# An antibody Fv against the helices and strands of YgiN

The binder covers a patch where helices lie alongside β-strands on the quinol monooxygenase YgiN from Pseudomonadota. The helices present histidines, other polar side chains and a tryptophan, while the strands mix valines with charged residues.

Target sequence: MTTLHIVAVLYAKAGHEARLRTRLAELVEPSRQEHGNLRYELLLDDADPRRFVFVEMWENAQSHARHHNEGPHILAFQARDWDAVEKVDVYRLTQIA

Starting antibody Fv, heavy and light variable domains: VH: QVQLQESGPGLVKPSETLSLTCTVSGFFIYFFDWHWVRQAPGKGLEWLGVIDYLGDTTYNTPFTSRLTISVDTSKNQFSLKLSSVTAADTAVYYCARRFDMALDHWGQGTLVTVSS VL: EIVLTQSPDFQSVTPKEKVTITCRASQSVGSFLHWYQQKPDQSPKLLIKHASTLESGIPSRFSGSGSGTDFTLTINSLEAEDAATYYCQQSYSGPWTFGQGTKLEIK

In silico complex, binder last:
Amino acid sequence: MTTLHIVAVLYAKAGHEARLRTRLAELVEPSRQEHGNLRYELLLDDADPRRFVFVEMWENAQSHARHHNEGPHILAFQARDWDAVEKVDVYRLTQIA
Amino acid sequence: QVQLQESGPGLVKPSETLSLTCTVSGFFIYFFDWHWVRQAPGKGLEWLGVIDYLGDTTYNTPFTSRLTISVDTSKNQFSLKLSSVTAADTAVYYCARRFDMALDHWGQGTLVTVSS
Amino acid sequence: EIVLTQSPDFQSVTPKEKVTITCRASQSVGSFLHWYQQKPDQSPKLLIKHASTLESGIPSRFSGSGSGTDFTLTINSLEAEDAATYYCQQSYSGPWTFGQGTKLEIK
């Protein structure tokens, strides 16, 4: 079983930065409480107030899939807050060092 | 307003590749999983496959050798390619969004005819 | 592959009557069974998710029940606009599958 590393970069629509910041921050603690979560952090790019970065670590791919597909806080965000997001880049990563 | 719209050639010759694009508006493609479903004239719905937000694909068993689903996040689009088509591939093709393990938004569908 | 068998294949019904459509799965799908409505020349529309949860914007005359292998879609007081083909669909296990459909027509 290989630990799963995720980096998700979200870009707020212009004028929605504060709203997106609040909504993304609400995901952090519930995600940390999920079985299999090892790290869940939200960061803001100092040079671009629209760019938010999640740094995540999960015990395995299954625990991350459960988070994505069944997490109540994730489903709530997906249902109502995606209209504040302009772009998302998601990277599934393997630790090499 | 969330909308999905299929586009592509309506006529494809046997043995060629069927290629379709689904354009997504009103929400961002990377938060969800994206499916293709088809319906032969007068027949029921047939699930073809899915691409998840990490880019992993799963295809229905009969299509594993012929089907490719891909995503272009810069254009907010995902696509279907079905190679080596026959008349049996004539169908209306739908794109759909997965939310909460169900397909809650569907495109209008596009008819693709495979004609020799 | 999980096979979903609907019953009946076709039903001609009178407005205001109660209509029941069943879906039987070849193995348990838990509550991961969903119902769709498809009117002629239209795309499918989600009615009920997770066996019994009514999708937002769907009239309350529609309801669903069941778990495991046996599921039911009910239309309590049929309206003319309910003439359509109805499909069940499971998302418990890949490949995802649909029932063969039940066509409802108005007398």

Numbering runs sequentially along each chain and follows no antibody scheme. Binder residues are labelled heavy or light, and all others belong to the target. Every structure and outcome here is computed rather than measured, so real binding may differ. Each trial is compared with the baseline, the best design so far.

## The heavy-chain loops around target His68

Trial 1 combines heavy Y30R in CDR-H1 with heavy Y53N in CDR-H2. Heavy Tyr30 rests against Val88, while heavy Tyr53 hydrogen-bonds to His64 and lies against His64, His68 and Val90. On evaluation, this binder is predicted to bind more weakly than the baseline. It has no reliable modelled placement, so its new contacts are unknown. Exchanging aromatic rings for charged or small polar side chains plausibly costs packing surface, but neither mutation can be blamed separately.

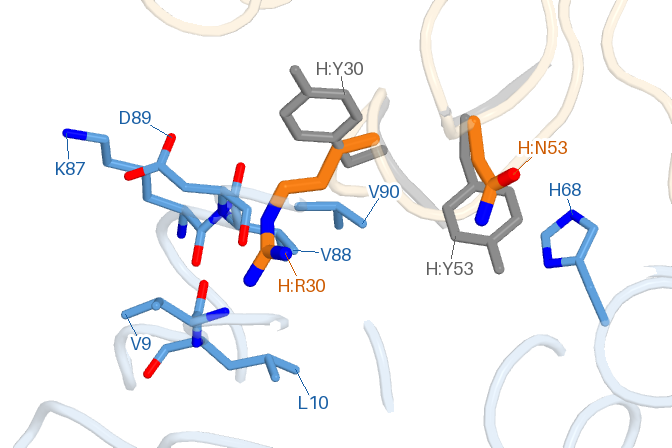
Heavy Y30R and Y53N, laid onto the earlier pose near target His68, Val88 and Val90, with old side chains gray, new ones orange and target residues blue. Only one of the repeated predictions is pictured each time, with dashes for its possible hydrogen bonds; a bond that most other predictions lack is treated as absent in the text.

Trial 2 makes heavy D33Y in CDR-H1, where the aspartate hydrogen-bonds to His68. In a word, the prediction is worse. The variant's position on the target is uncertain, but a bulky ring may be a poor substitute for a short carboxylate in this polar spot.

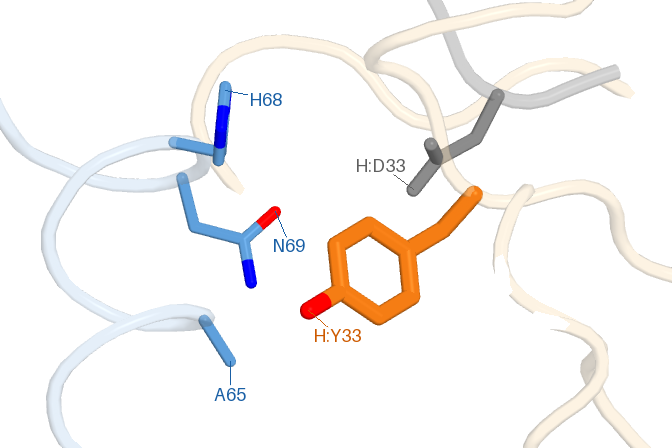
Heavy D33Y beside target Ala65, His68 and Asn69.

Trial 3 adds a hydroxyl to a CDR-H1 ring through heavy F31Y. The phenylalanine touches Leu10, Phe77, Trp82 and Val88, and its backbone hydrogen-bonds to Gln78. In silico, the mutation should raise affinity greatly, and it joins the baseline.

Heavy Tyr31 sits against His68, Trp82 and Val90, with its backbone now bonded to His68. Nearby, heavy Tyr30 reaches Val90, and heavy Tyr53 meets Ala65 and hydrogen-bonds to its backbone. Heavy Asp33 gives up its bond to His68, and heavy Phe28 leaves Glu86. The polar tip probably favors a less oily location for the ring, reseating the loop between helix and strand.

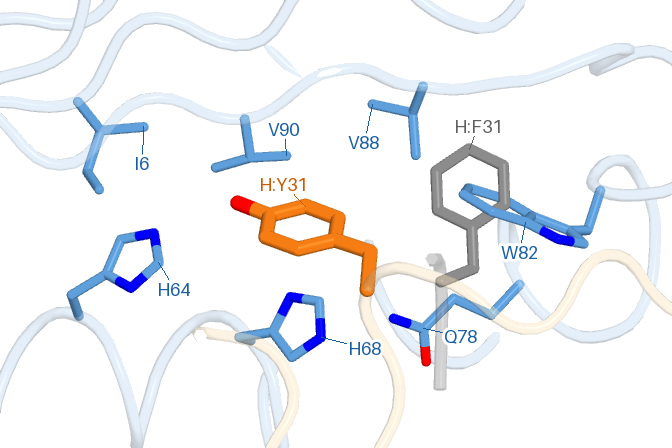
Heavy F31Y among target His68, Gln78, Trp82, Val88 and Val90.

Trial 4 pairs heavy Y53H with heavy R98H in CDR-H3. Heavy Tyr53 lies along His64, Ala65 and His68, bonding to His64 and the Ala65 backbone, and heavy Arg98 touches and hydrogen-bonds to Asn69. This binder is computed to bind far more weakly than the baseline. No dependable structure emerges. Histidine is shorter than either residue and may fall short of their partners, though this trial cannot divide the loss between them.

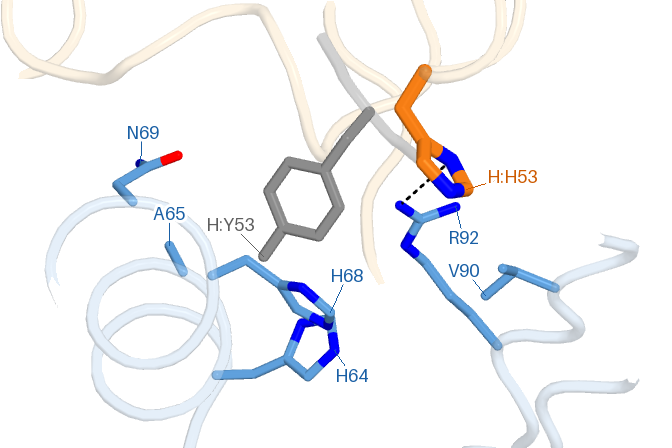
Heavy Y53H near target His64, Ala65, His68 and Asn69.

Trial 5 makes heavy Y31M, replacing the ring that spans His68, Trp82 and Val90. Summed up briefly, the predicted result is much worse. Methionine keeps the backbone bond to His68 and touches Trp82 and Val88, but no longer leans on His68 or Val90. Heavy Tyr53 loses Ala65, heavy Arg98 gains a bond to His68, and heavy Met101 moves from Glu70 to Asn69. A flexible chain seems unable to hold the arrangement that tyrosine supports.

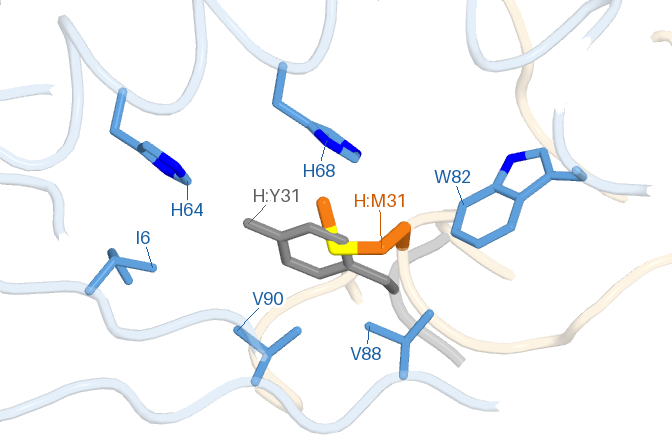
Heavy Y31M with target His68, Trp82, Val88 and Val90.

Trial 6 combines heavy D52Y in CDR-H2 with light S93G in CDR-L3. Neither original residue contacts the target consistently. By computation, the pair should lower affinity sharply. The complex cannot be modelled with confidence, and the contacts do not explain the loss. Added bulk or a more flexible backbone could disturb loop shape, but that is conjecture.

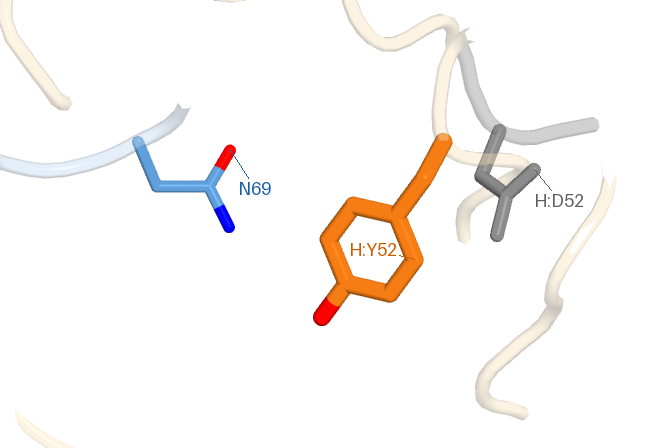
Heavy D52Y shown with target Asn69.

Trial 7 makes heavy F32M in CDR-H1, where the ring lies against Gln78 and Trp82. This variant is expected to bind much more weakly than the baseline. Where the methionine would sit is unresolved. A flat, rigid ring probably complements the tryptophan and glutamine better than a narrow, mobile chain does.

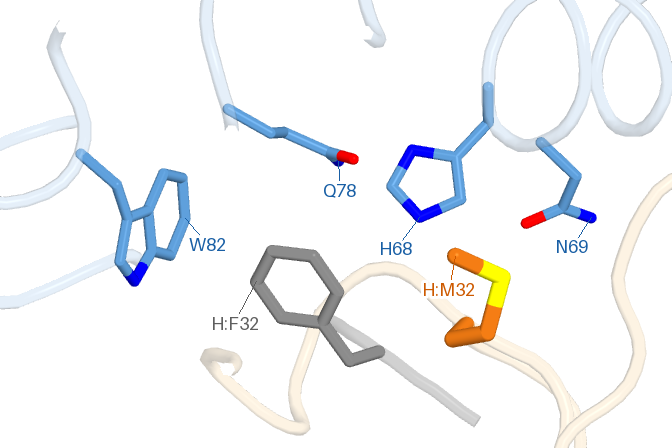
Heavy F32M near target His68, Gln78 and Trp82.

Trial 8 tests heavy Y53H alone, changing the tyrosine that bonds to His64 and the Ala65 backbone. The short verdict from modelling is far worse. Although no trustworthy pose is available, this mutation is enough for a large predicted loss without heavy R98H. Histidine is also aromatic and polar, so the size and reach of tyrosine may be what matters.

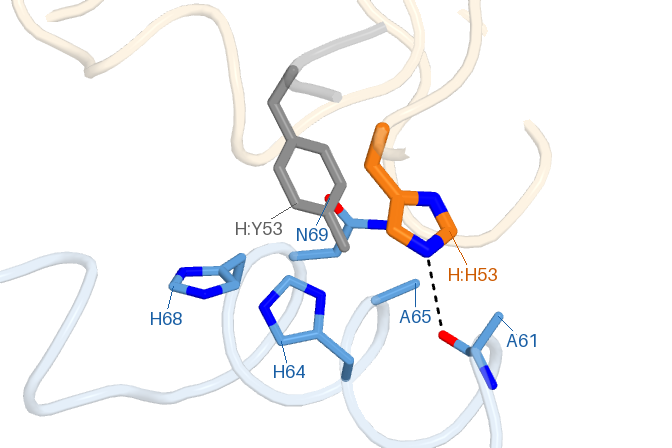
Heavy Y53H alongside target Ala61, His64, Ala65 and His68.

## The helical surface at target Glu70 and Leu75

Trial 9 makes light F32Y in CDR-L1, whose phenylalanine rests against Glu70. In silico, this should raise affinity substantially, and the mutation is carried forward with heavy F31Y. Light Tyr32 keeps the contact and adds a hydrogen bond to Glu70, while heavy Phe28 gains contact with Trp82. The likely explanation is that the hydroxyl offers the carboxylate a donor without sacrificing the ring's fit.

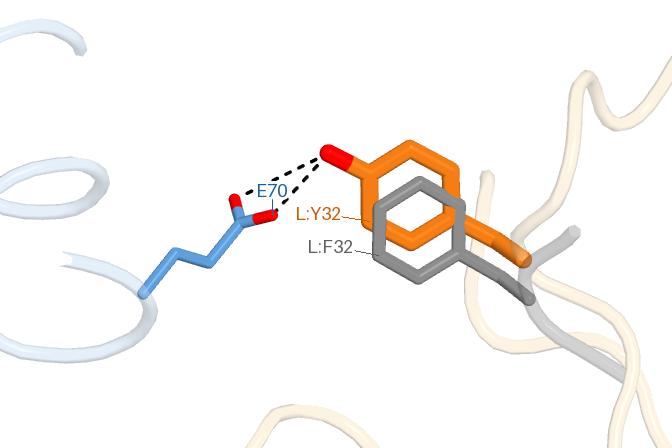
Light F32Y next to target Glu70.

Trial 10 makes heavy D100L in CDR-H3, where the aspartate touches Leu75. Once evaluated, this binder is predicted to bind far more weakly than the baseline. Its binding geometry is uncertain, and the old contact offers no explanation, since leucine would seem a natural partner for Leu75. The aspartate may instead support the loop's shape or face partly into water.

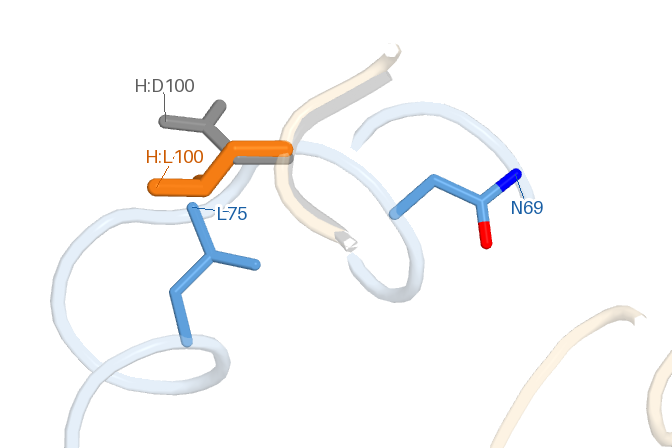
Heavy D100L, laid onto the earlier pose, with target Asn69 and Leu75.

## Heavy-chain contacts across helix and strand

Trial 11 joins heavy Y31L and heavy Y53F. Heavy Tyr31 contacts His68, Trp82 and Val90, and heavy Tyr53 bonds to His64 and the Ala65 backbone. One word for the computed outcome would be worse.

Heavy Leu31 touches Val88, with backbone bonds to His68 and Gln78. Heavy Phe53 lies against His64, His68 and Val90 but forms no hydrogen bonds, and neighboring heavy residues shift their strand contacts. Losing either the ring at heavy position 31 or the hydroxyl at heavy position 53 could account for the decline.

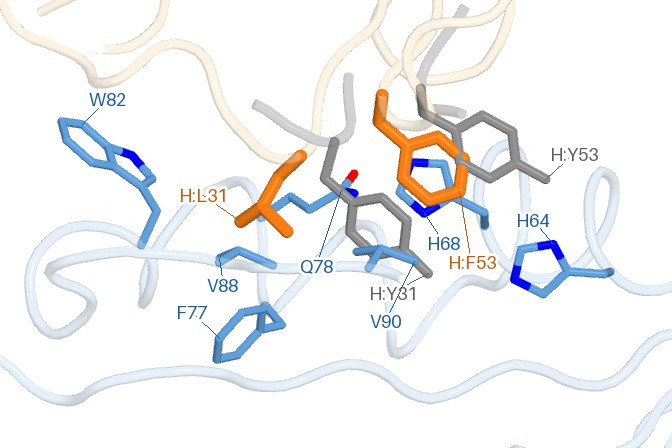
Heavy Y31L and Y53F among target His64, His68, Gln78, Val88 and Val90.

Trial 12 combines heavy F32L with heavy D56E in CDR-H2. The phenylalanine meets Gln78 and Trp82, and the aspartate forms a salt bridge with Arg92. As modelled, these mutations should lower affinity greatly.

Heavy Glu56 retains the salt bridge, whereas heavy Leu32 only grazes His68 and Gln78. Heavy Tyr31 gains Gln78, but heavy Tyr30 leaves Val88, and the bonds from heavy Phe28 to Trp82 and heavy Tyr53 to Ala65 disappear. Loss of the ring is a plausible cause, in keeping with trial 7, though the longer acid may contribute.

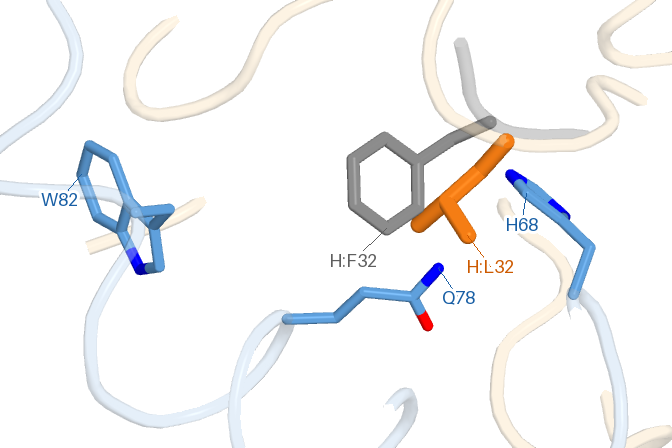
Heavy F32L with target His68, Gln78 and Trp82.

Trial 13 applies heavy Y31M to the baseline that now carries light Tyr32. Heavy Tyr31 still lies against His68, Trp82 and Val90 there. This binder is expected to bind far more weakly than the baseline. As in trial 5, methionine settles against Trp82 and Val88, and heavy Tyr53 loses Ala65. Heavy Phe28 gains Val85 and Glu86 but loses its backbone bond to Trp82. The light-chain hydrogen bond apparently cannot make up for the missing ring.

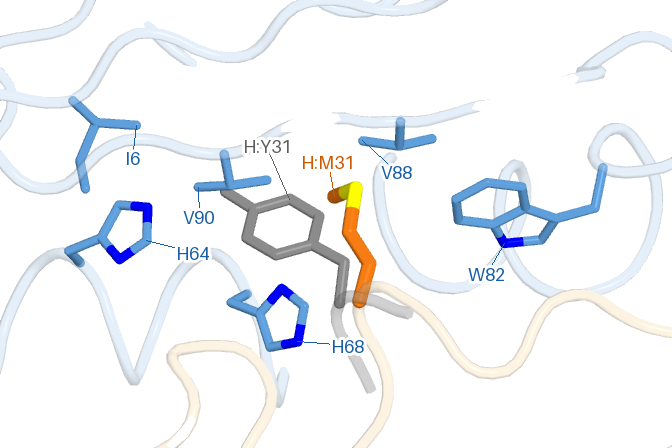
Heavy Y31M amid target His64, His68, Trp82, Val88 and Val90.

Trial 14 makes heavy F28L and heavy Y30I in CDR-H1. Heavy Phe28 touches Trp82, Lys87 and Val88, and its backbone bonds to Trp82. Heavy Tyr30 runs along Val88, Asp89 and Val90, bonding to the Val90 backbone. Put in a word, the prediction is better, and both mutations enter the baseline.

Heavy Leu28 keeps the backbone bond and contacts Trp82, Val85 and Lys87, while heavy Ile30 touches only Val88. Compact aliphatic side chains may suit this valine-rich surface. Still, a hydrogen bond is lost, so the contacts do not fully explain the gain, and neither mutation earns the credit alone.

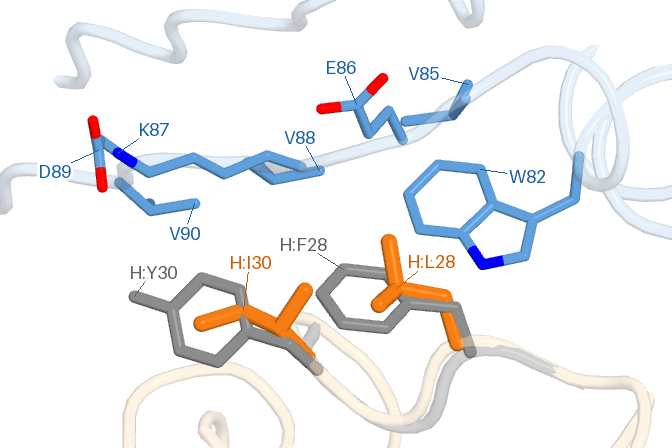
Heavy F28L and Y30I along target Trp82, Val85, Lys87, Val88 and Val90.

Trial 15 tests heavy R98H alone, replacing the arginine that touches and hydrogen-bonds to Asn69. In silico, it should reduce affinity severely. Histidine still meets Asn69 but makes no hydrogen bond. Heavy Tyr53 trades Ala65 for Val90, and heavy Phe99 loses Ala79. Arginine's long reach probably provides a polar anchor that helps position the surrounding loops.

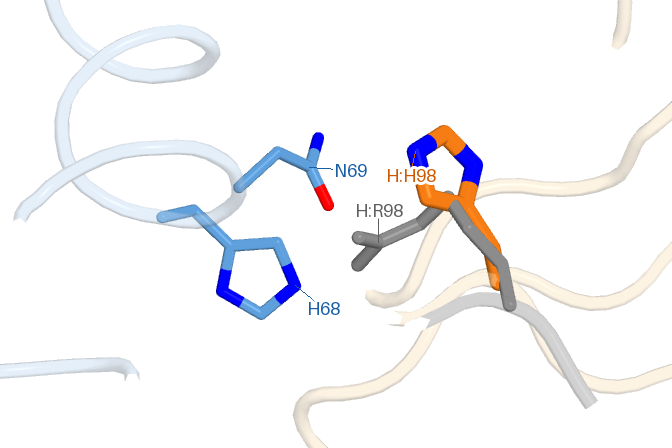
Heavy R98H beside target His68 and Asn69.

## The whole interface

The best design in the series comes from trial 14 and carries heavy F28L, Y30I and F31Y with light F32Y. It is predicted to bind far better than the start, and its interface is modelled with confidence.

Its sequence: VH: QVQLQESGPGLVKPSETLSLTCTVSGFLIIYFDWHWVRQAPGKGLEWLGVIDYLGDTTYNTPFTSRLTISVDTSKNQFSLKLSSVTAADTAVYYCARRFDMALDHWGQGTLVTVSS VL: EIVLTQSPDFQSVTPKEKVTITCRASQSVGSYLHWYQQKPDQSPKLLIKHASTLESGIPSRFSGSGSGTDFTLTINSLEAEDAATYYCQQSYSGPWTFGQGTKLEIK

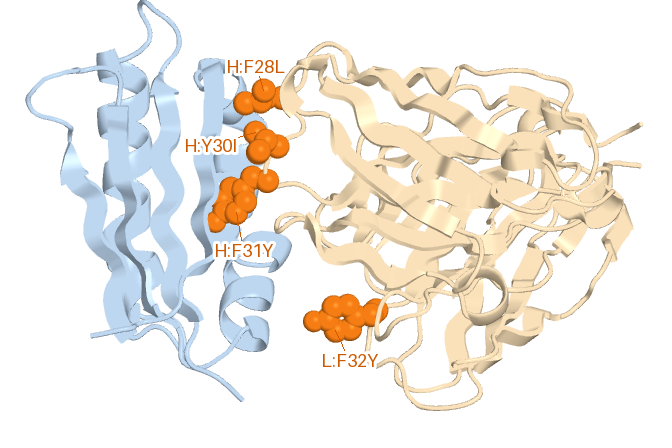
The whole final complex, with the target pale blue, the binder pale orange and side chains that differ from the start as orange spheres.

The predictions favor tyrosine where a ring meets polar parts of the helices: heavy Tyr31 between His68, Trp82 and Val90, heavy Tyr53 at His64 and Ala65, and light Tyr32 at Glu70. They also favor phenylalanine at heavy position 32 against Gln78 and Trp82, a long hydrogen-bond donor in heavy Arg98 at Asn69, and aspartate at heavy position 100. Along the strands, heavy Leu28 and Ile30 are preferred as a pair. Heavy Asp56 keeps its salt bridge to Arg92, though its contribution is never isolated.

The same predictions argue against methionine at heavy positions 31 and 32, histidine at heavy positions 53 and 98, and bulky replacements for heavy Asp33 or Asp100. Heavy D52Y with light S93G is also disfavored, so even residues without a steady target contact should not be assumed free to change.